A nanobody against Culicoides sonorensis late endosomal/lysosomal adaptor and MAPK and MTOR activator 5

The starting design is a 123-residue nanobody that lies across a helix and neighboring strands of its target, late endosomal/lysosomal adaptor and MAPK and MTOR activator 5 from Culicoides sonorensis. Every structure and binding outcome here is computed, and none is measured.

Target: MENQILENVSKISANQNVTGVILANSHGLCIAASGKASADSAGIVNEIVNQAQKLHPDAKGPVVLLDYGDKQCMIQKNNDVVGAVYKLKK

Starting nanobody: QVQLVETGGGLVQAGGSLRLSCVASGGISSYNVAGWFRQAPGKERDFVAGISLSSGSTYYQDSVKGRFTISRDNAKNTVYLQMNSLKPEDTAVYYCKAIRIVPVSSPEDNLVWGRGTLVTVSS

Backbone model:
Amino acid sequence: MENQILENVSKISANQNVTGVILANSHGLCIAASGKASADSAGIVNEIVNQAQKLHPDAKGPVVLLDYGDKQCMIQKNNDVVGAVYKLKK
Amino acid sequence: QVQLVETGGGLVQAGGSLRLSCVASGGISSYNVAGWFRQAPGKERDFVAGISLSSGSTYYQDSVKGRFTISRDNAKNTVYLQMNSLKPEDTAVYYCKAIRIVPVSSPEDNLVWGRGTLVTVSS
Repeated sequence: MENQILENVSKISANQNVTGVILANSHGLCIAASGKASADSAGIVNEIVNQAQKLHPDAKGPVVLLDYGDKQCMIQKNNDVVGAVYKLKK
Repeated sequence: QVQLVETGGGLVQAGGSLRLSCVASGGISSYNVAGWFRQAPGKERDFVAGISLSSGSTYYQDSVKGRFTISRDNAKNTVYLQMNSLKPEDTAVYYCKAIRIVPVSSPEDNLVWGRGTLVTVSS
């Protein structure tokens, strides 16, 4: 079982002020969520990382950081699981 | 309905030690992450220490590295913060936080805060 995304999300959450977490499958369906995170966003974060992959199709999956100033959303895909972490910048 | 209860706060002289405890109702083994934050009067709540409960990896704010240690005891459903060499600037209300990452019906129930315990370090 691929625990890499879950462990990566857990390490980020243990080291930073995380306010929400989403895990989604390859179809964009939410499979887990915590905190201030809407299951409705699962499809959106899945599409963002899939489009980001197209910029470098042969590379390993990208890490996408959306920086809104006072908060951030970090998105990563590994195999068929997408993880998104919402955090405050301090 | 998960609750975190902090204990162990109190008044201590600079250079002293305290151990904070955070007991998680429903068990700590169901959680992926636990951590400690603190809020000094007039300041925002700041990260202090965190632990990945699956890997055991620990993380610390620079100002507490070498003085504070986060740990857990799964049998007691408890996360600890051992605070040594305390300084007056460590005075704050200390909060426990826990996150579990599970299939959803209520995501906000999966990220919880305790009510806090006051630590006062006198000079």

Numbering is sequential along each chain and follows no antibody scheme. The binder's Val33, Phe47 and Tyr59 cover the target helix around Ala14, while Ser54 and Ser55 of CDR2 hydrogen-bond to target Glu7. CDR3 runs beside target Cys30 to Gly35, combining side-chain packing with backbone hydrogen bonds. Each mutant is made from the reference, the best design so far, and compared with it.

A first look at S55H+Y59M predicts much weaker binding. In the reference, binder Ser55 bonds to target Glu7, and Tyr59 rests against target Lys11, Ala14 and Asn15. Histidine is bulkier than serine, and methionine lacks tyrosine's flat ring. Either could disturb the fit on the helix, but the mutant cannot be placed reliably.

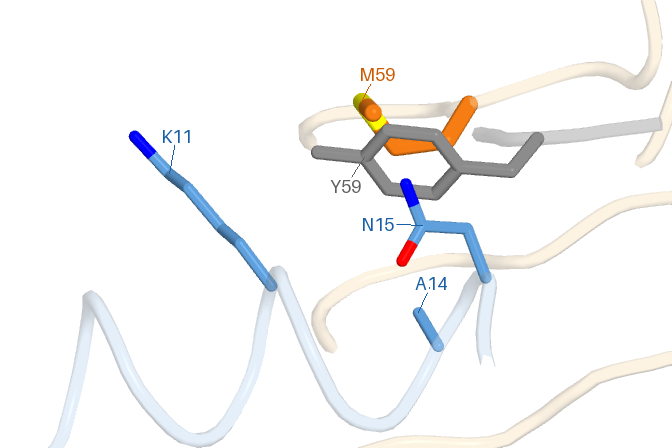
Y59M beside target Lys11, Ala14 and Asn15, with the old side chain gray, the new one orange and target residues blue. Dashes in these pictures mark polar contacts in a single prediction; some don't hold up in repeat predictions, and the text doesn't count them.

S55D+K97L is modeled next, and it appears to impair binding severely. Aspartate brings a negative charge near target Glu7, and leucine cannot make the hydrogen bond from binder Lys97 to the backbone of target Val18. Without a trustworthy structure, repulsion and the missing bond both remain plausible causes.

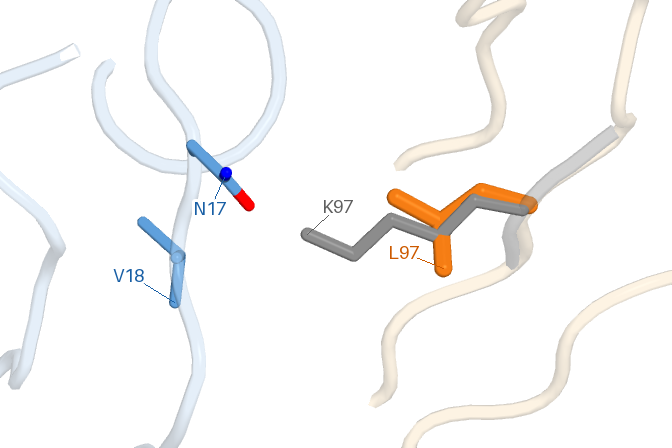
K97L, superimposed on the reference pose, near target Asn17 and Val18.

The model suggests that Y59W+V104P leaves affinity far lower than before. Tryptophan enlarges the ring lying on the helix, while proline constrains CDR3 where Val104 meets target Cys30, Ala32 and Ala33. No dependable complex emerges to show which is less tolerated.

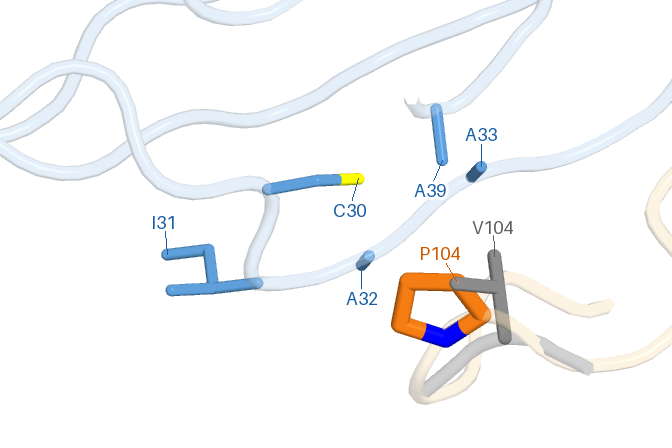
V104P beside target Cys30 to Ala33 and Ala39.

P103D+L111F seems to hurt predicted binding badly. Binder Pro103 only grazes target Ile31 and Ala32, whereas Leu111 sits against target Thr19 and Gly35. A charge beside nonpolar residues or an oversized ring might be responsible, though the new contacts are uncertain.

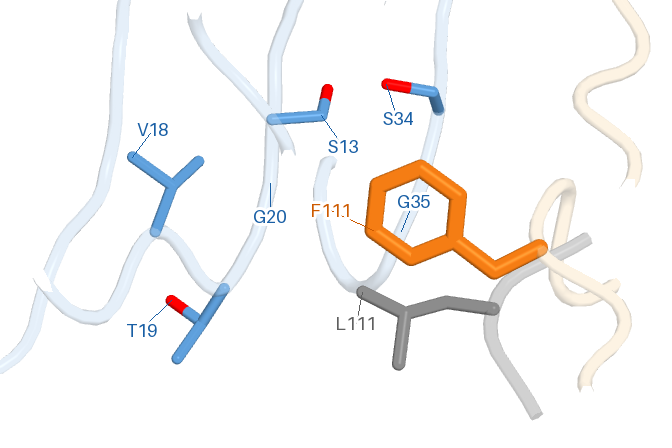
L111F among target residues including Thr19, Ser34 and Gly35.

When I51W+P107S is modeled, it appears to weaken binding. Tryptophan, like the isoleucine before it, only brushes target Ala14. Binder Pro107 lies against target Ala33 and Ser34 and shares a backbone hydrogen bond with Gly35, but serine keeps no lasting contact. Binder Ser55 also loses target Glu7, and Val104 loses target Ala33. Proline's rigidity may help hold the loop in place.

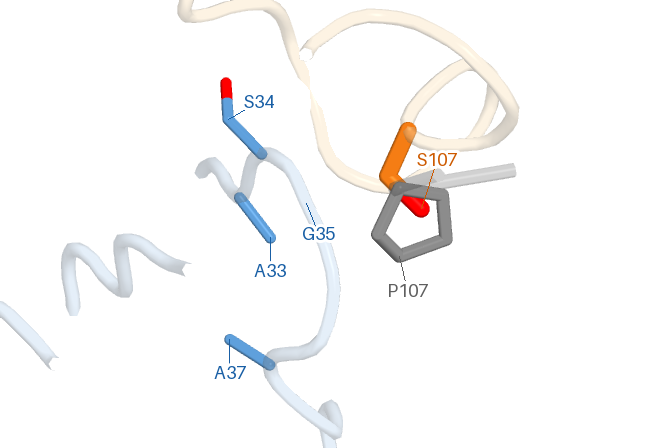
P107S near target Ala33, Ser34, Gly35 and Ala37.

The prediction for V102A+P107V puts affinity below that of the reference. Binder Ala102 keeps the backbone bond to target Ala33, but Val107 drops proline's contacts, making it the likelier cause. Elsewhere, binder Asn110 trades its bond to target Ala33 for one to Ser34, Val104 leaves target Ala33, and Lys97 gains a bond to target Asn17.

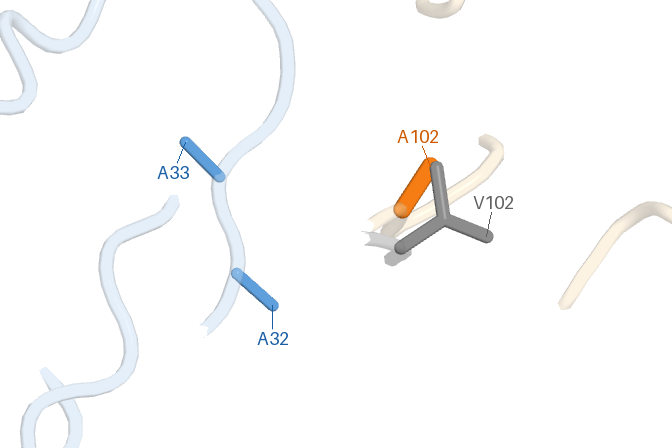
V102A beside target Ala32 and Ala33.

I51L+Y59W looks very damaging to computed binding and yields no reliable placement. Binder Ile51 has little contact with the target, whereas Tyr59 lies on its helix. Both mutants containing Trp59 fare poorly, hinting that the larger ring fits badly, although neither isolates it.

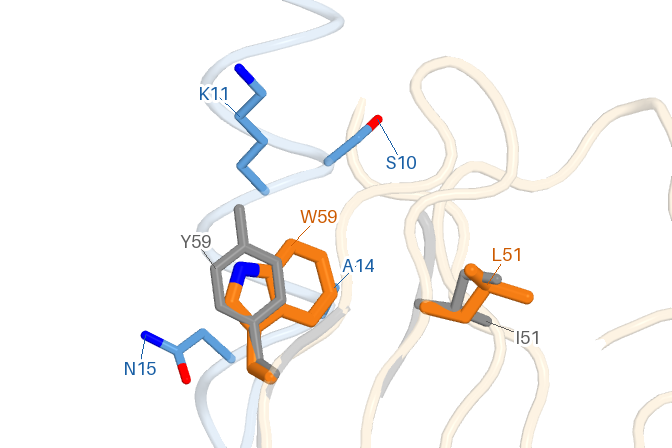
Y59W and I51L, superimposed on the reference pose, near target Ser10, Lys11, Ala14 and Asn15.

Modeling S55N+P107F indicates greatly impaired binding. Neither new residue holds a stable contact, so the bond from position 55 to target Glu7 disappears along with proline's interactions. Binder Val104 shifts from target Ala33 to Ile31, and Asn110 gains a backbone bond to target Ser34, apparently without making up the loss.

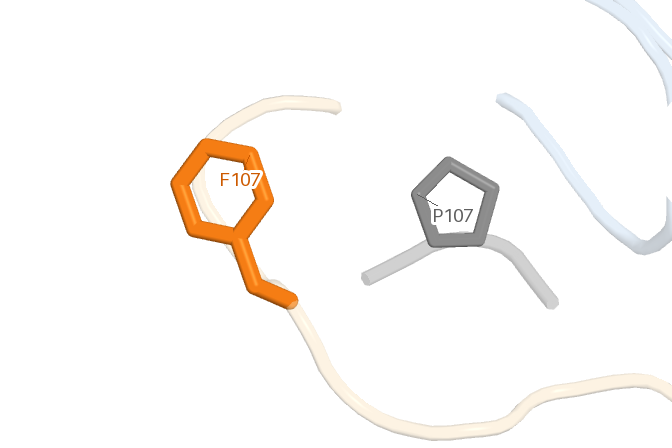
P107F, with the earlier binder superimposed on the new pose and no target residue near enough to draw.

The model suggests that S52N+I99V lowers affinity sharply. Binder Ser52 skims target Glu7, Ser10 and Ala14, and Ile99 presses against target Val18. Valine is one carbon smaller and may loosen that hydrophobic contact, but the mutant's position is too uncertain to tell.

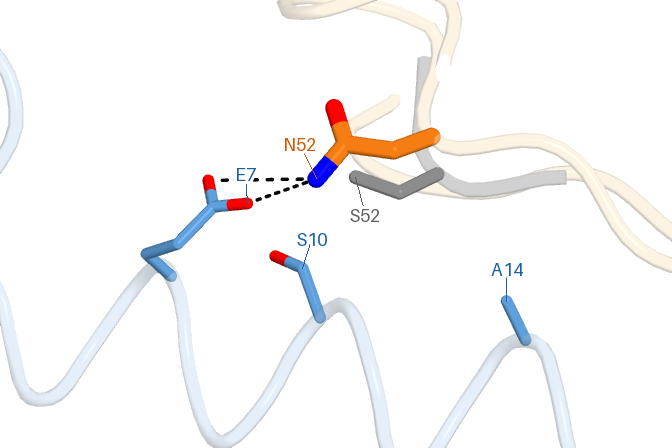
S52N near target Glu7, Ser10 and Ala14.

G50D+Y59V seems to cost much of the predicted binding, and no convincing complex forms. Aspartate adds bulk and charge where binder Gly50 just reaches target Ala14, while valine removes the ring covering target Lys11, Ala14 and Asn15. Either could unseat the helix from the binder.

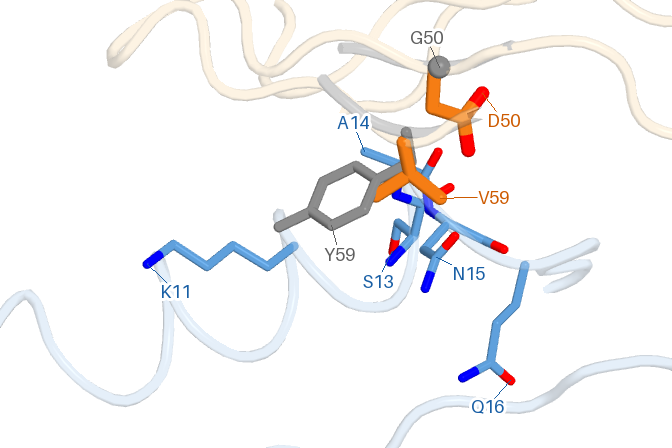
Y59V and G50D, superimposed on the reference pose, near target Lys11 and Ser13 to Gln16.

As modeled, P103A+N110D appears to impair binding heavily. Binder Asn110 touches target Ser34 and hydrogen-bonds to the backbone of Ala33. Aspartate has a similar shape but is charged and lacks the amide donor. That could explain the result, as could a looser loop without Pro103; the new geometry is unresolved.

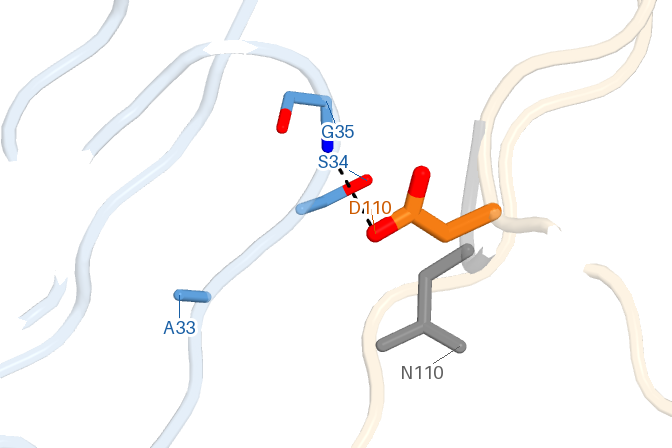
N110D beside target Ala33, Ser34 and Gly35.

Computed affinity for S55T+K97G is far lower than before, with no dependable arrangement of the partners. Threonine retains a hydroxyl that might reach target Glu7, but glycine deletes the side chain that bonds to target Val18. Losing lysine is a plausible cause, though threonine's branching may also matter.

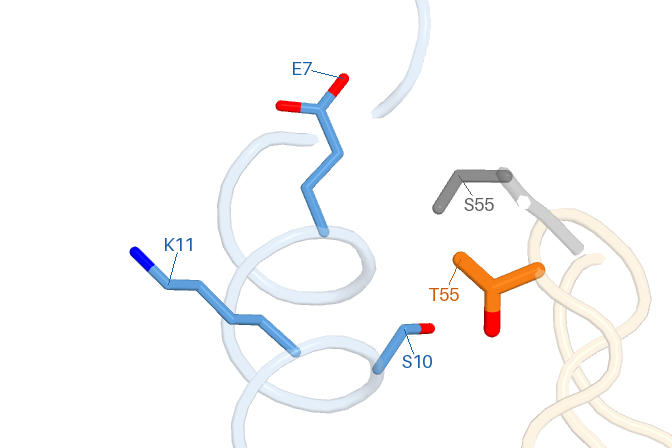
S55T near target Glu7, Ser10 and Lys11.

S52N+V102T seems to help predicted binding, and this mutant becomes the reference. Binder Asn52 lightly touches target Ser10 and Ala14, and Thr102, a polar counterpart of valine, keeps the backbone bond to target Ala33. Binder Ser54 and Ser55 both lose their bonds to target Glu7, so the contacts do not explain the gain. Because S52N is tolerated here, I99V becomes the stronger suspect in the earlier pairing.

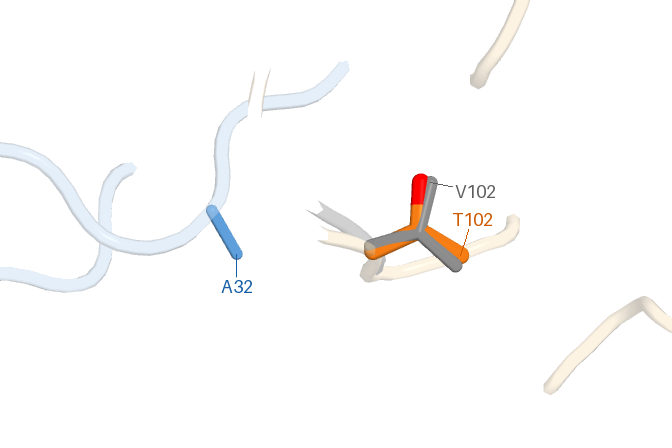
V102T beside target Ala32.

K97R+I101L, modeled on this new reference, appears to weaken binding greatly. Arginine keeps the charge but bonds to the backbone of target Ser13 instead of Val18. Leucine retains target Leu6 and Val21 but misses Leu23, and binder Val104 loses target Ala32 and Ala33. These conservative changes suggest that reach and branching matter here, although their effects cannot be separated.

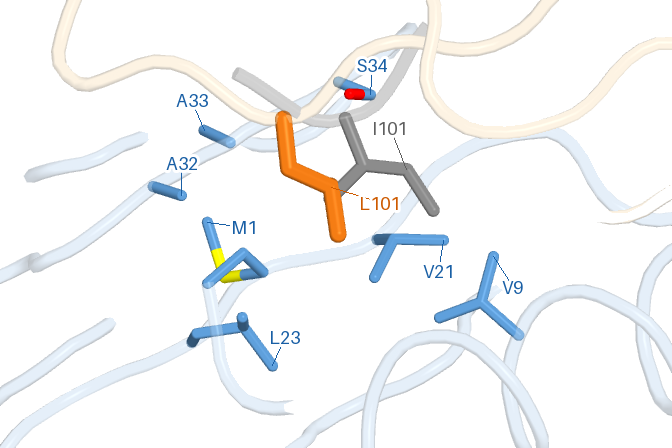
I101L among target residues including Val9, Val21 and Leu23.

The model suggests that P103S+V104A leaves affinity higher than before, and both mutations join the reference. Where Pro103 made only glancing contact, binder Ser103 forms a backbone hydrogen bond with target Ala33. Binder Ala104 gives up valine's contacts with target Ala33 and Ala39, keeps Cys30 and Ala32, and adds a backbone bond to Ile31. Binder Leu111 also reaches target Ser34. Serine has the backbone NH that proline lacks, and the smaller alanine may let the loop pair more closely with the strand.

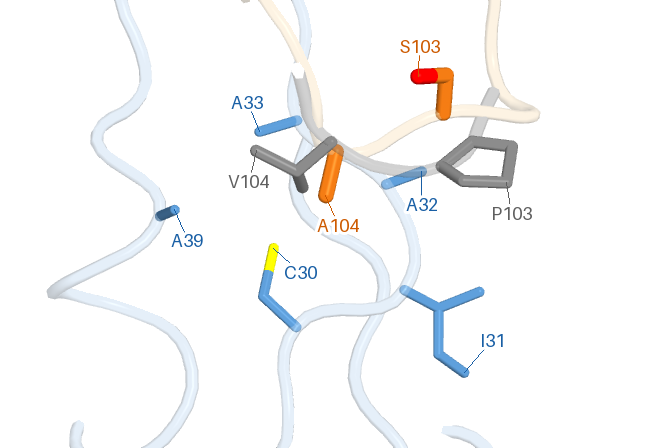
V104A and P103S beside target Cys30 to Ala33 and Ala39.

V33I+P107I seems to hurt predicted binding severely and gives no credible placement. Isoleucine may crowd the spot where binder Val33 meets target Ser10, Ser13 and Ala14. The mutant also loses the proline beside target Ala33 to Gly35, a loss repeatedly paired with poorer outcomes.

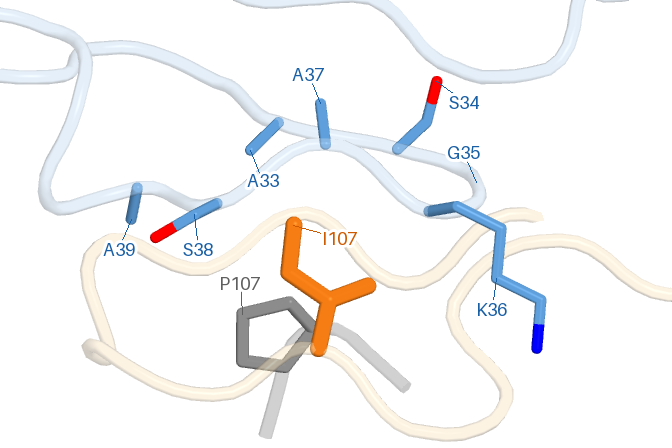
P107I beside target Ala33 to Ala39.

The best design overall carries S52N+V102T+P103S+V104A. It is predicted to bind better than the starting nanobody, and its interface is modeled with confidence.

Final nanobody: QVQLVETGGGLVQAGGSLRLSCVASGGISSYNVAGWFRQAPGKERDFVAGINLSSGSTYYQDSVKGRFTISRDNAKNTVYLQMNSLKPEDTAVYYCKAIRITSASSPEDNLVWGRGTLVTVSS

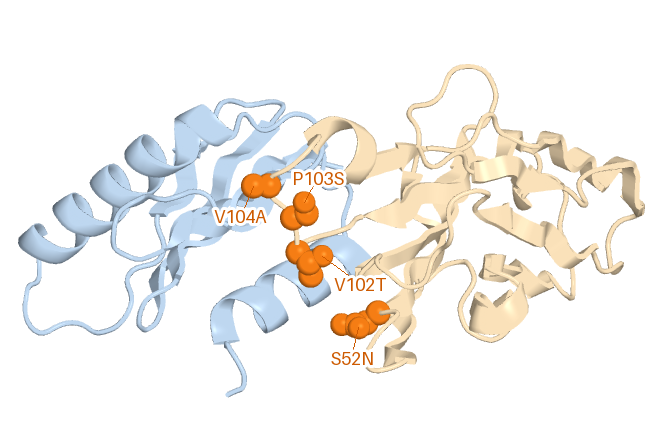
The whole final complex, with the target pale blue, the binder pale orange and side chains that differ from the start as orange spheres.

The predictions favor a binder that covers the target helix and pairs its CDR3 backbone with target Ile31 to Gly35. On and beside the helix, they favor compact Val33 and aromatic Phe37, Phe47 and Tyr59 in the binder. In CDR3, Ile99, Ile101 and Leu111 supply aliphatic packing, while Lys97 and Asn110 offer hydrogen-bond donors to the target backbone. Along the strand, binder Arg100 contributes a backbone bond, and the preferred combination is threonine at 102, small residues with free backbone NH groups at 103 and 104, and proline at 107. Hydrogen bonds to target Glu7 appear dispensable.

The predictions disfavor mutants that replace binder Tyr59, Lys97 or Pro107, reshape the aliphatic contacts, or bring aspartate to the interface. Since every mutation comes with a partner, these preferences for individual positions remain inferences.